# Reshaping a minibinder against a bacterial HU protein

A phenylalanine juts from a strand of HU, a bacterial DNA-binding protein, and both helices of a 63-residue minibinder were modelled around its ring.

Target sequence: MNKKELIDAIADKSDLTKAQAEKALASFIETVSVTLKKGDSVELVGFGKFEVKQRAARDGRNPQTGETIKIKASKVPAFKAGKGLKDTVNG

Starting binder: GEEEEFDDDTKKDLRESIKELDEAIALIKKLIKKASGKTKNFLEIIAIFFEAFKAYLEAMLKS

Predicted structure:
């Protein structure tokens, strides 16, 4: 499904215009991205959690060679599916 | 350390999150099959937003 199809589907299912749906989709992505850049999370109770994994700078191991390597500190966007969602579907 | 943004461990974390999103989207689609009316529309919109965030992570992985 491409961006245009996503916007059309949002507009149809939520009684929004295409212009409003486009803004809603863009705002969702931007809000989650900005929130994660701050180190905060976005939790959708019953569905899951958008979060950031922080990795401190440290020495690590190259798993193929065993050599010690320098691992740069980083903020990695992540998502974890909610237990409630998994339980409801499988359940 | 000479790579700009992401090392191999960071890329692995991004791939794992994309996999988690794929699982969540698949589970939501199973709920959509059982849902009707406004509940179905809501779930479809949630799946669309999750697909958009997955695309965001995929773009990061390729940059």
């Amino acid at each position: 499904m491409n961006k245009k199809e996503l916007i059309d589907a949002i507009a149809d299912k939520s009684d929004l215009t295409k212009a409003q749906a486009e803004k809603a989709l863009a705002s969702f992505i931007e809000t989650v991205s900005v929130t994660l850049k701050k180190g905060d999370s976005v939790e959708l109770v019953g569905f899951g959690k958008f979060e950031v994994k922080q990795r401190a700078a440290r020495d690590g191991r190259n798993p193929q060679t065993g050599e010690t390597i320098k691992i740069k500190a980083s903020k990695v966007p992540a998502f974890k599916a909610g237990k409630g969602l998994k339980d409801t579907v499988n359940g | 350390g000479e790579e700009e943004e992401f090392d191999d461990d960071t890329k692995k974390d991004l791939r794992e999150s994309i996999k988690e999103l794929d699982e969540a989207i698949a589970l939501i689609k199973k709920l959509i099959k059982k849902a009707s009316g406004k509940t179905k529309n809501f779930l479809e919109i949630i799946a669309i937003f999750f697909e958009a965030f997955k695309a965001y992570l995929e773009a990061m992985l390729k940059s």

That residue, target Phe79, lay in a hydrophobic surface spanning strands and helices. Each mutant of the binder was compared with the reference, the best design up to that point. All structures were computational predictions, and all outcomes were calculated from their interfaces rather than measured.

## S17T + L21M + Y56F

In the binder's first helix, Ser17 touched target Ala78 and hydrogen-bonded to the backbone of Phe79, which Leu21 also contacted. Second-helix Tyr56 met target Ser33. Predicted binding stayed about the same, so the reference stood.

Thr17 bonded to target Pro77's backbone instead, Met21 added target Phe50, and Phe56 shifted to target Ile29. Losses elsewhere, including binder Glu20's hydrogen bond, may have offset any gain.

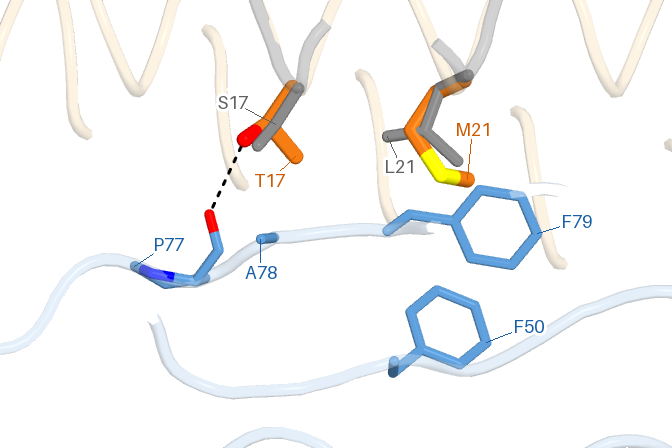
S17T + L21M, with old side chains gray, new ones orange, and target Phe50, Pro77, Ala78 and Phe79 blue. The close-ups each come from a single predicted structure, whose polar contacts are dashed; the text goes by what most predictions agree on, which may be fewer bonds.

## K30L + F49L

First-helix Lys30 rested on target Val89, and second-helix Phe49 on target Ile10, Leu25 and Phe28. Two leucines made little difference to predicted binding and were not kept. Leu30 still reached Val89, while Leu49 held only Phe28, suggesting that the binder's ring was dispensable.

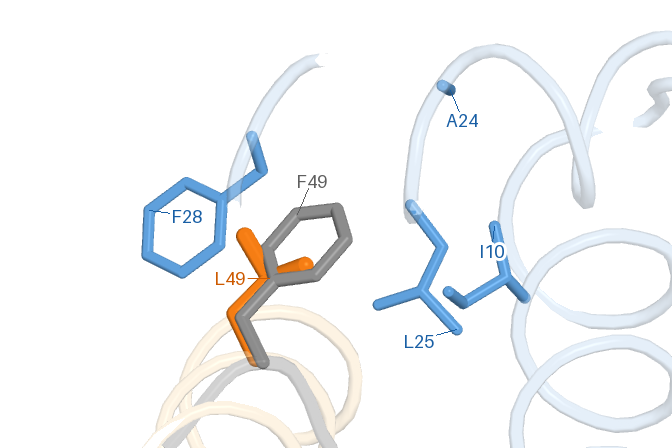
F49L beside target Ile10, Leu25 and Phe28.

## E4W + I45Y + I48W

Glu4, in the binder's opening loop, had no steady partner. On the second helix, Ile45 touched target Lys13 and Ser14, and Ile48 touched target Leu6, Ala9 and Ile10. Three aromatics were predicted to impair binding severely. No reliable complex emerged, perhaps because the two helical positions lacked room for rings.

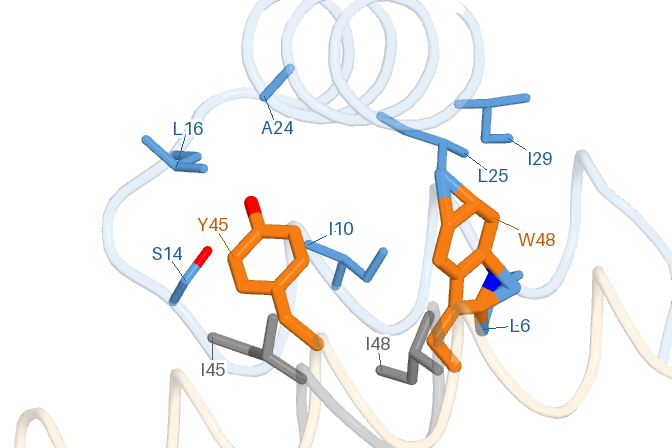
I45Y + I48W near target Leu6, Ile10 and Ser14.

## E20N + L27M + F49Y

Binder Glu20 contacted target Phe79 and hydrogen-bonded to Ala81's backbone. Further along the first helix, Leu27 met target Leu85, Lys86 and Val89, while Phe49 occupied the patch around target Phe28. This mutant was predicted to impair binding, and its placement was uncertain. Losing the hydrogen bond or burying tyrosine's hydroxyl could have contributed.

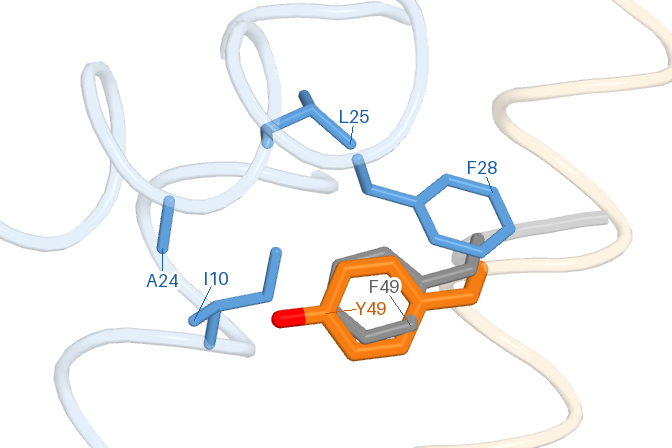
F49Y with target Ile10, Leu25 and Phe28.

## N41R + I48L + F49L

Along the second helix, Asn41 touched target Lys13, while Ile48 and Phe49 shared target Ile10. Predicted binding hardly moved, and the starting design remained the reference. Leu48 added target Met1, but Leu49 kept only target Phe28, and Arg41 brought positive charge near Lys13. These effects may have cancelled.

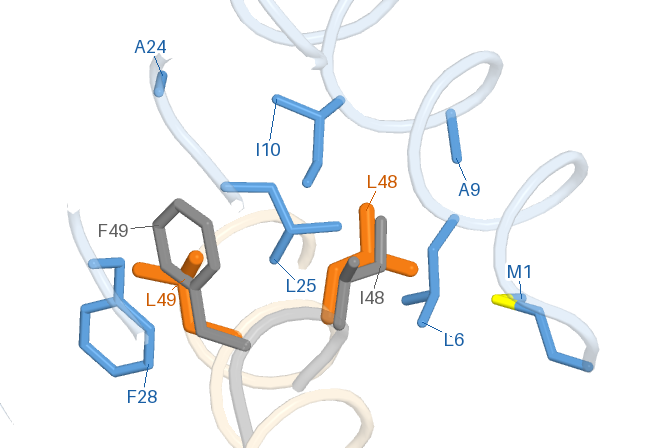
I48L + F49L among target Met1, Leu6, Ile10 and Phe28.

## E2F + A55M

Neither Glu2 in the binder's loop nor Ala55 in its second helix had a lasting target contact. Replacing both was predicted to improve binding, and this mutant became the reference.

Phe2 lay against target Lys37, Lys75 and Pro77, and Met55 reached target Asn2 and Lys3. Proline rings and lysine's carbon chain offer nonpolar surface, so either change could have helped by extending the interface.

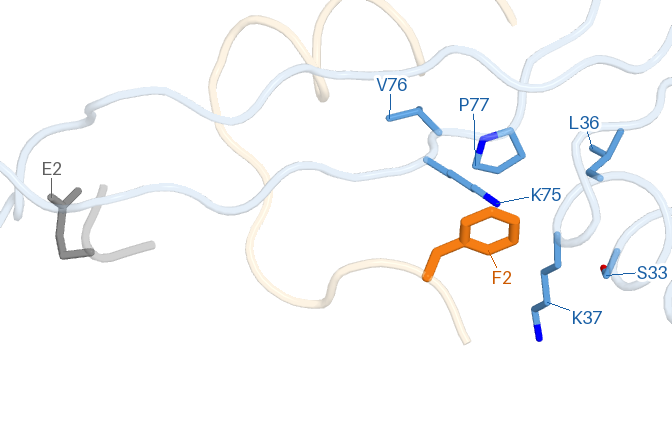
E2F near target Lys37, Lys75 and Pro77, with the old binder laid onto the new pose.

## E3Y + E20F

The binder's loop residue Glu3 touched target Ser74, while Glu20 engaged target Phe79 and Ala81's backbone. Aromatics here were predicted to impair binding greatly, leaving no dependable pose. Phenylalanine's side chain cannot hydrogen-bond as glutamate's does, which is one possible cause.

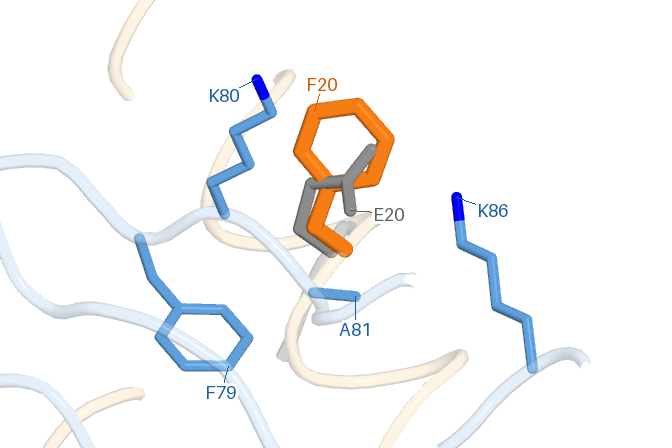
E20F beside target Phe79, Lys80 and Ala81.

## S17Y + A52L

Two small binder residues grew: Ser17, bonded to target Phe79's backbone, and second-helix Ala52, against target Leu25. Predicted binding fell sharply. The binder could not be placed with confidence, and crowding at either position was plausible.

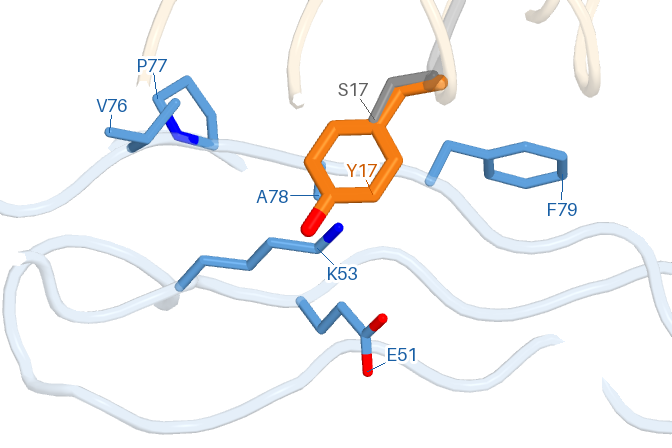
S17Y laid onto the earlier design's pose, near target Pro77, Ala78 and Phe79.

## T10G + I48L + F49L

First-helix Thr10 leaned on target Val76, while Ile48 and Phe49 faced the target's helices around Ile10. Together, the changes were predicted to improve binding, and all were carried forward.

Gly10 only grazed Val76, but binder Phe6 now settled on target Val76 and Pro77, and binder Glu16 formed a salt bridge with target Lys53. Leu48 again reached target Met1, and Leu49 held target Phe28. Removing threonine's side chain may have let the loop approach. The leucine pair's earlier neutral showing came alongside different residues, however, so glycine's contribution was not isolated.

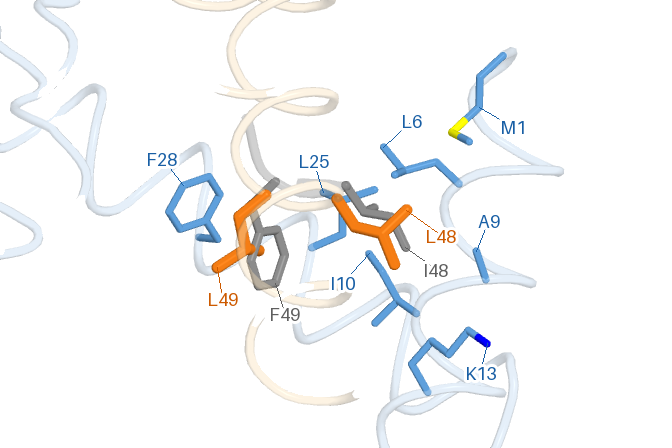
I48L + F49L with target Met1, Ile10, Lys13 and Phe28.

## L14D + I46M

First-helix Leu14 covered target Val76 and Pro77, and second-helix Ile46 met target Phe47. The pair of changes was predicted to impair binding heavily. No trustworthy arrangement was found, possibly because aspartate's charge is costly to bury against nonpolar side chains.

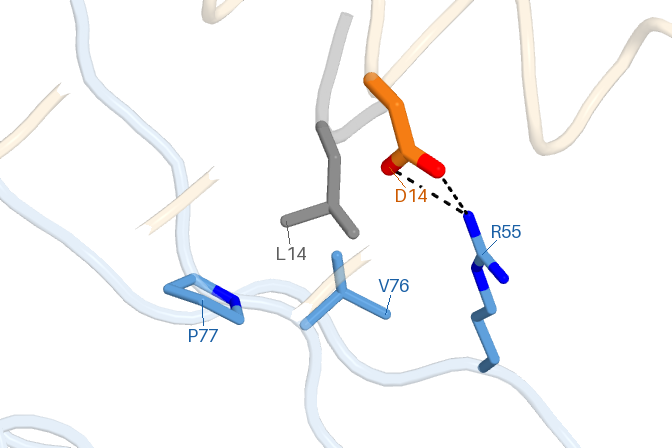
L14D near target Arg55, Val76 and Pro77.

## G1S + N41R

Gly1, at the binder's tip, only brushed target Lys37, and Asn41 by now barely reached target Lys13. This mutant was predicted to improve binding and became the reference. Ser1 and Arg41 made equally faint contacts, leaving the gain unexplained.

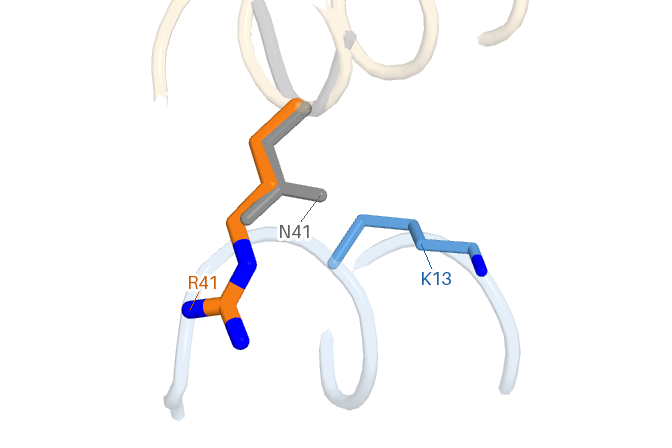
N41R beside target Lys13.

## E3D + L21V

Binder Glu3 skimmed target Ala73 and Ser74, while Leu21 pressed on target Phe79. Shortening both was predicted to impair binding substantially.

Asp3 gained a salt bridge with target Lys37, but Val21 nearly lost Phe79. Binder Phe6 also left target Pro77, and binder Asp13 left target Lys53. Several new contacts apparently could not repay these losses.

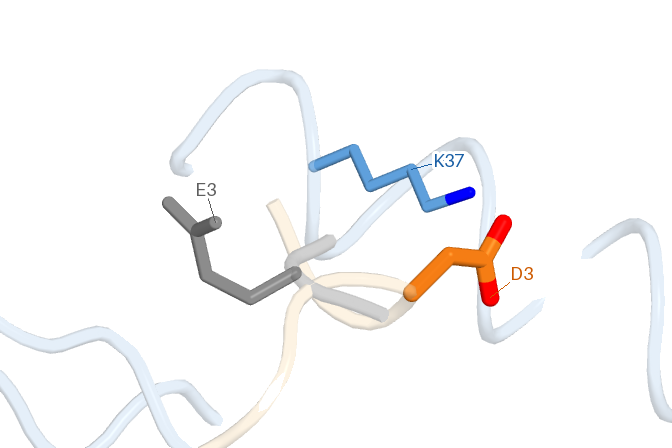
E3D and target Lys37, with the old binder laid onto the new pose.

## E3Q + A24L

Binder Glu3 lay lightly against target Ala73 and Ser74, and first-helix Ala24 sat on target Phe79. A large loss of binding was predicted. Leu24 added target Leu85, yet binder Ser17 lost its packing and hydrogen bond with Phe79, and binder Asp13 its salt bridge with target Lys53. The extra bulk may have shifted the helix.

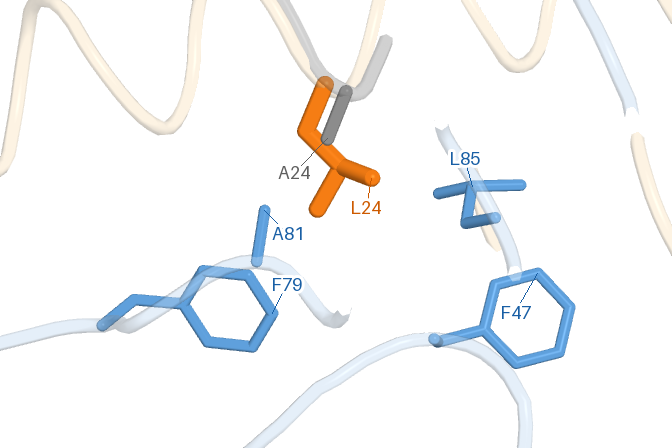
A24L among target Phe47, Phe79, Ala81 and Leu85.

## A24M + F50S

Binder Ala24 adjoined target Phe79, while the binder's second-helix Phe50 nestled among target Leu44, Phe47, Phe50 and Phe79. These changes were predicted to impair binding drastically, and no convincing complex formed in the model. Serine probably left a hole in the aromatic cluster, though methionine may also have crowded it.

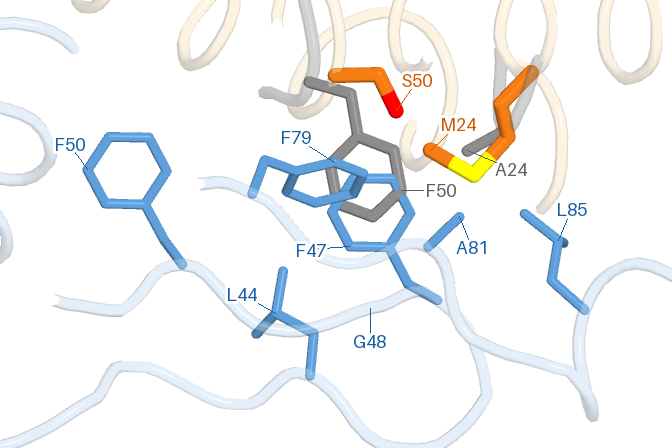
A24M + F50S with target Leu44, Phe47, Phe50 and Phe79.

## E3Y + F6L

In the binder's loop, Glu3 grazed target Ala73 and Ser74, and Phe6 covered target Val76 and Pro77. Changing both was predicted to impair binding. Tyr3 scarcely reached target Lys75, Leu6 only brushed Val76, and binder Phe53 lost target Leu36. The ring at position 6 may have helped seat the loop.

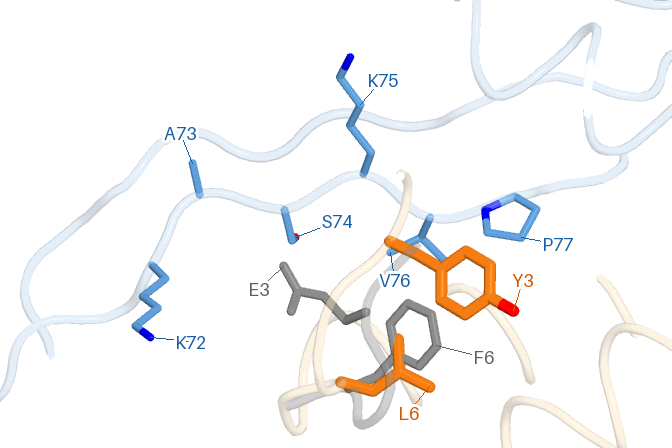
E3Y + F6L along target Lys72 through Pro77.

## S17L + K30W

Binder Ser17 fitted against target Ala78 and Phe79, bonding to the latter's backbone, while Lys30 touched target Val89. Predicted binding was far weaker, with no reliable placement. Like tyrosine before it, leucine may have been too large for position 17, although Trp30 could have shared the blame.

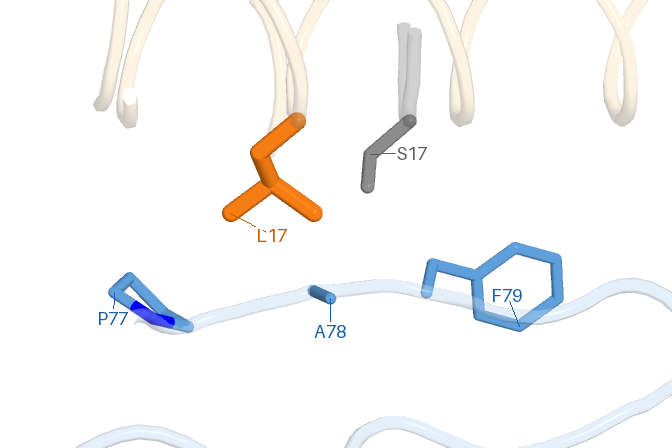
S17L beside target Pro77, Ala78 and Phe79.

## G1S + E2F + T10G + N41R + I48L + F49L + A55M

The best design carried these seven changes. Together they were predicted to improve binding greatly over the start, with a confidently modelled interface.

Final binder: SFEEEFDDDGKKDLRESIKELDEAIALIKKLIKKASGKTKRFLEIIALLFEAFKMYLEAMLKS

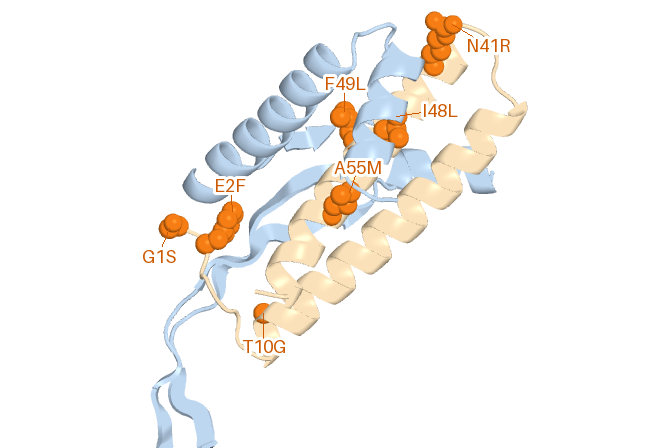
The final complex, with the target pale blue, the binder pale orange and changed side chains as orange spheres.

## What this target wants

The predictions favored a hydrophobic core, with binder Leu21, Phe50 and Phe53 around target Phe79, binder Ile46 on target Phe47, and binder Leu14 on target Val76 and Pro77. Beside that core, they favored a small hydrogen-bonding side chain at binder position 17, glutamate at 20 to reach the target backbone, and alanine at 24.

Predicted gains came with changes around the edges. The best design placed aromatic rings at binder positions 2 and 6 near target Pro77, and leucines at 48 and 49 and methionine at 55 against the target's N-terminal helical region.

The models disfavored mutants with bulk at binder positions 17 or 24, large rings at 45 and 48, charge at 14, or smaller side chains at 6, 21 or 50. Because changes always came in groups, each of these preferences remained an inference. Overall, the predictions favored widening the interface while preserving the close fit around target Phe79.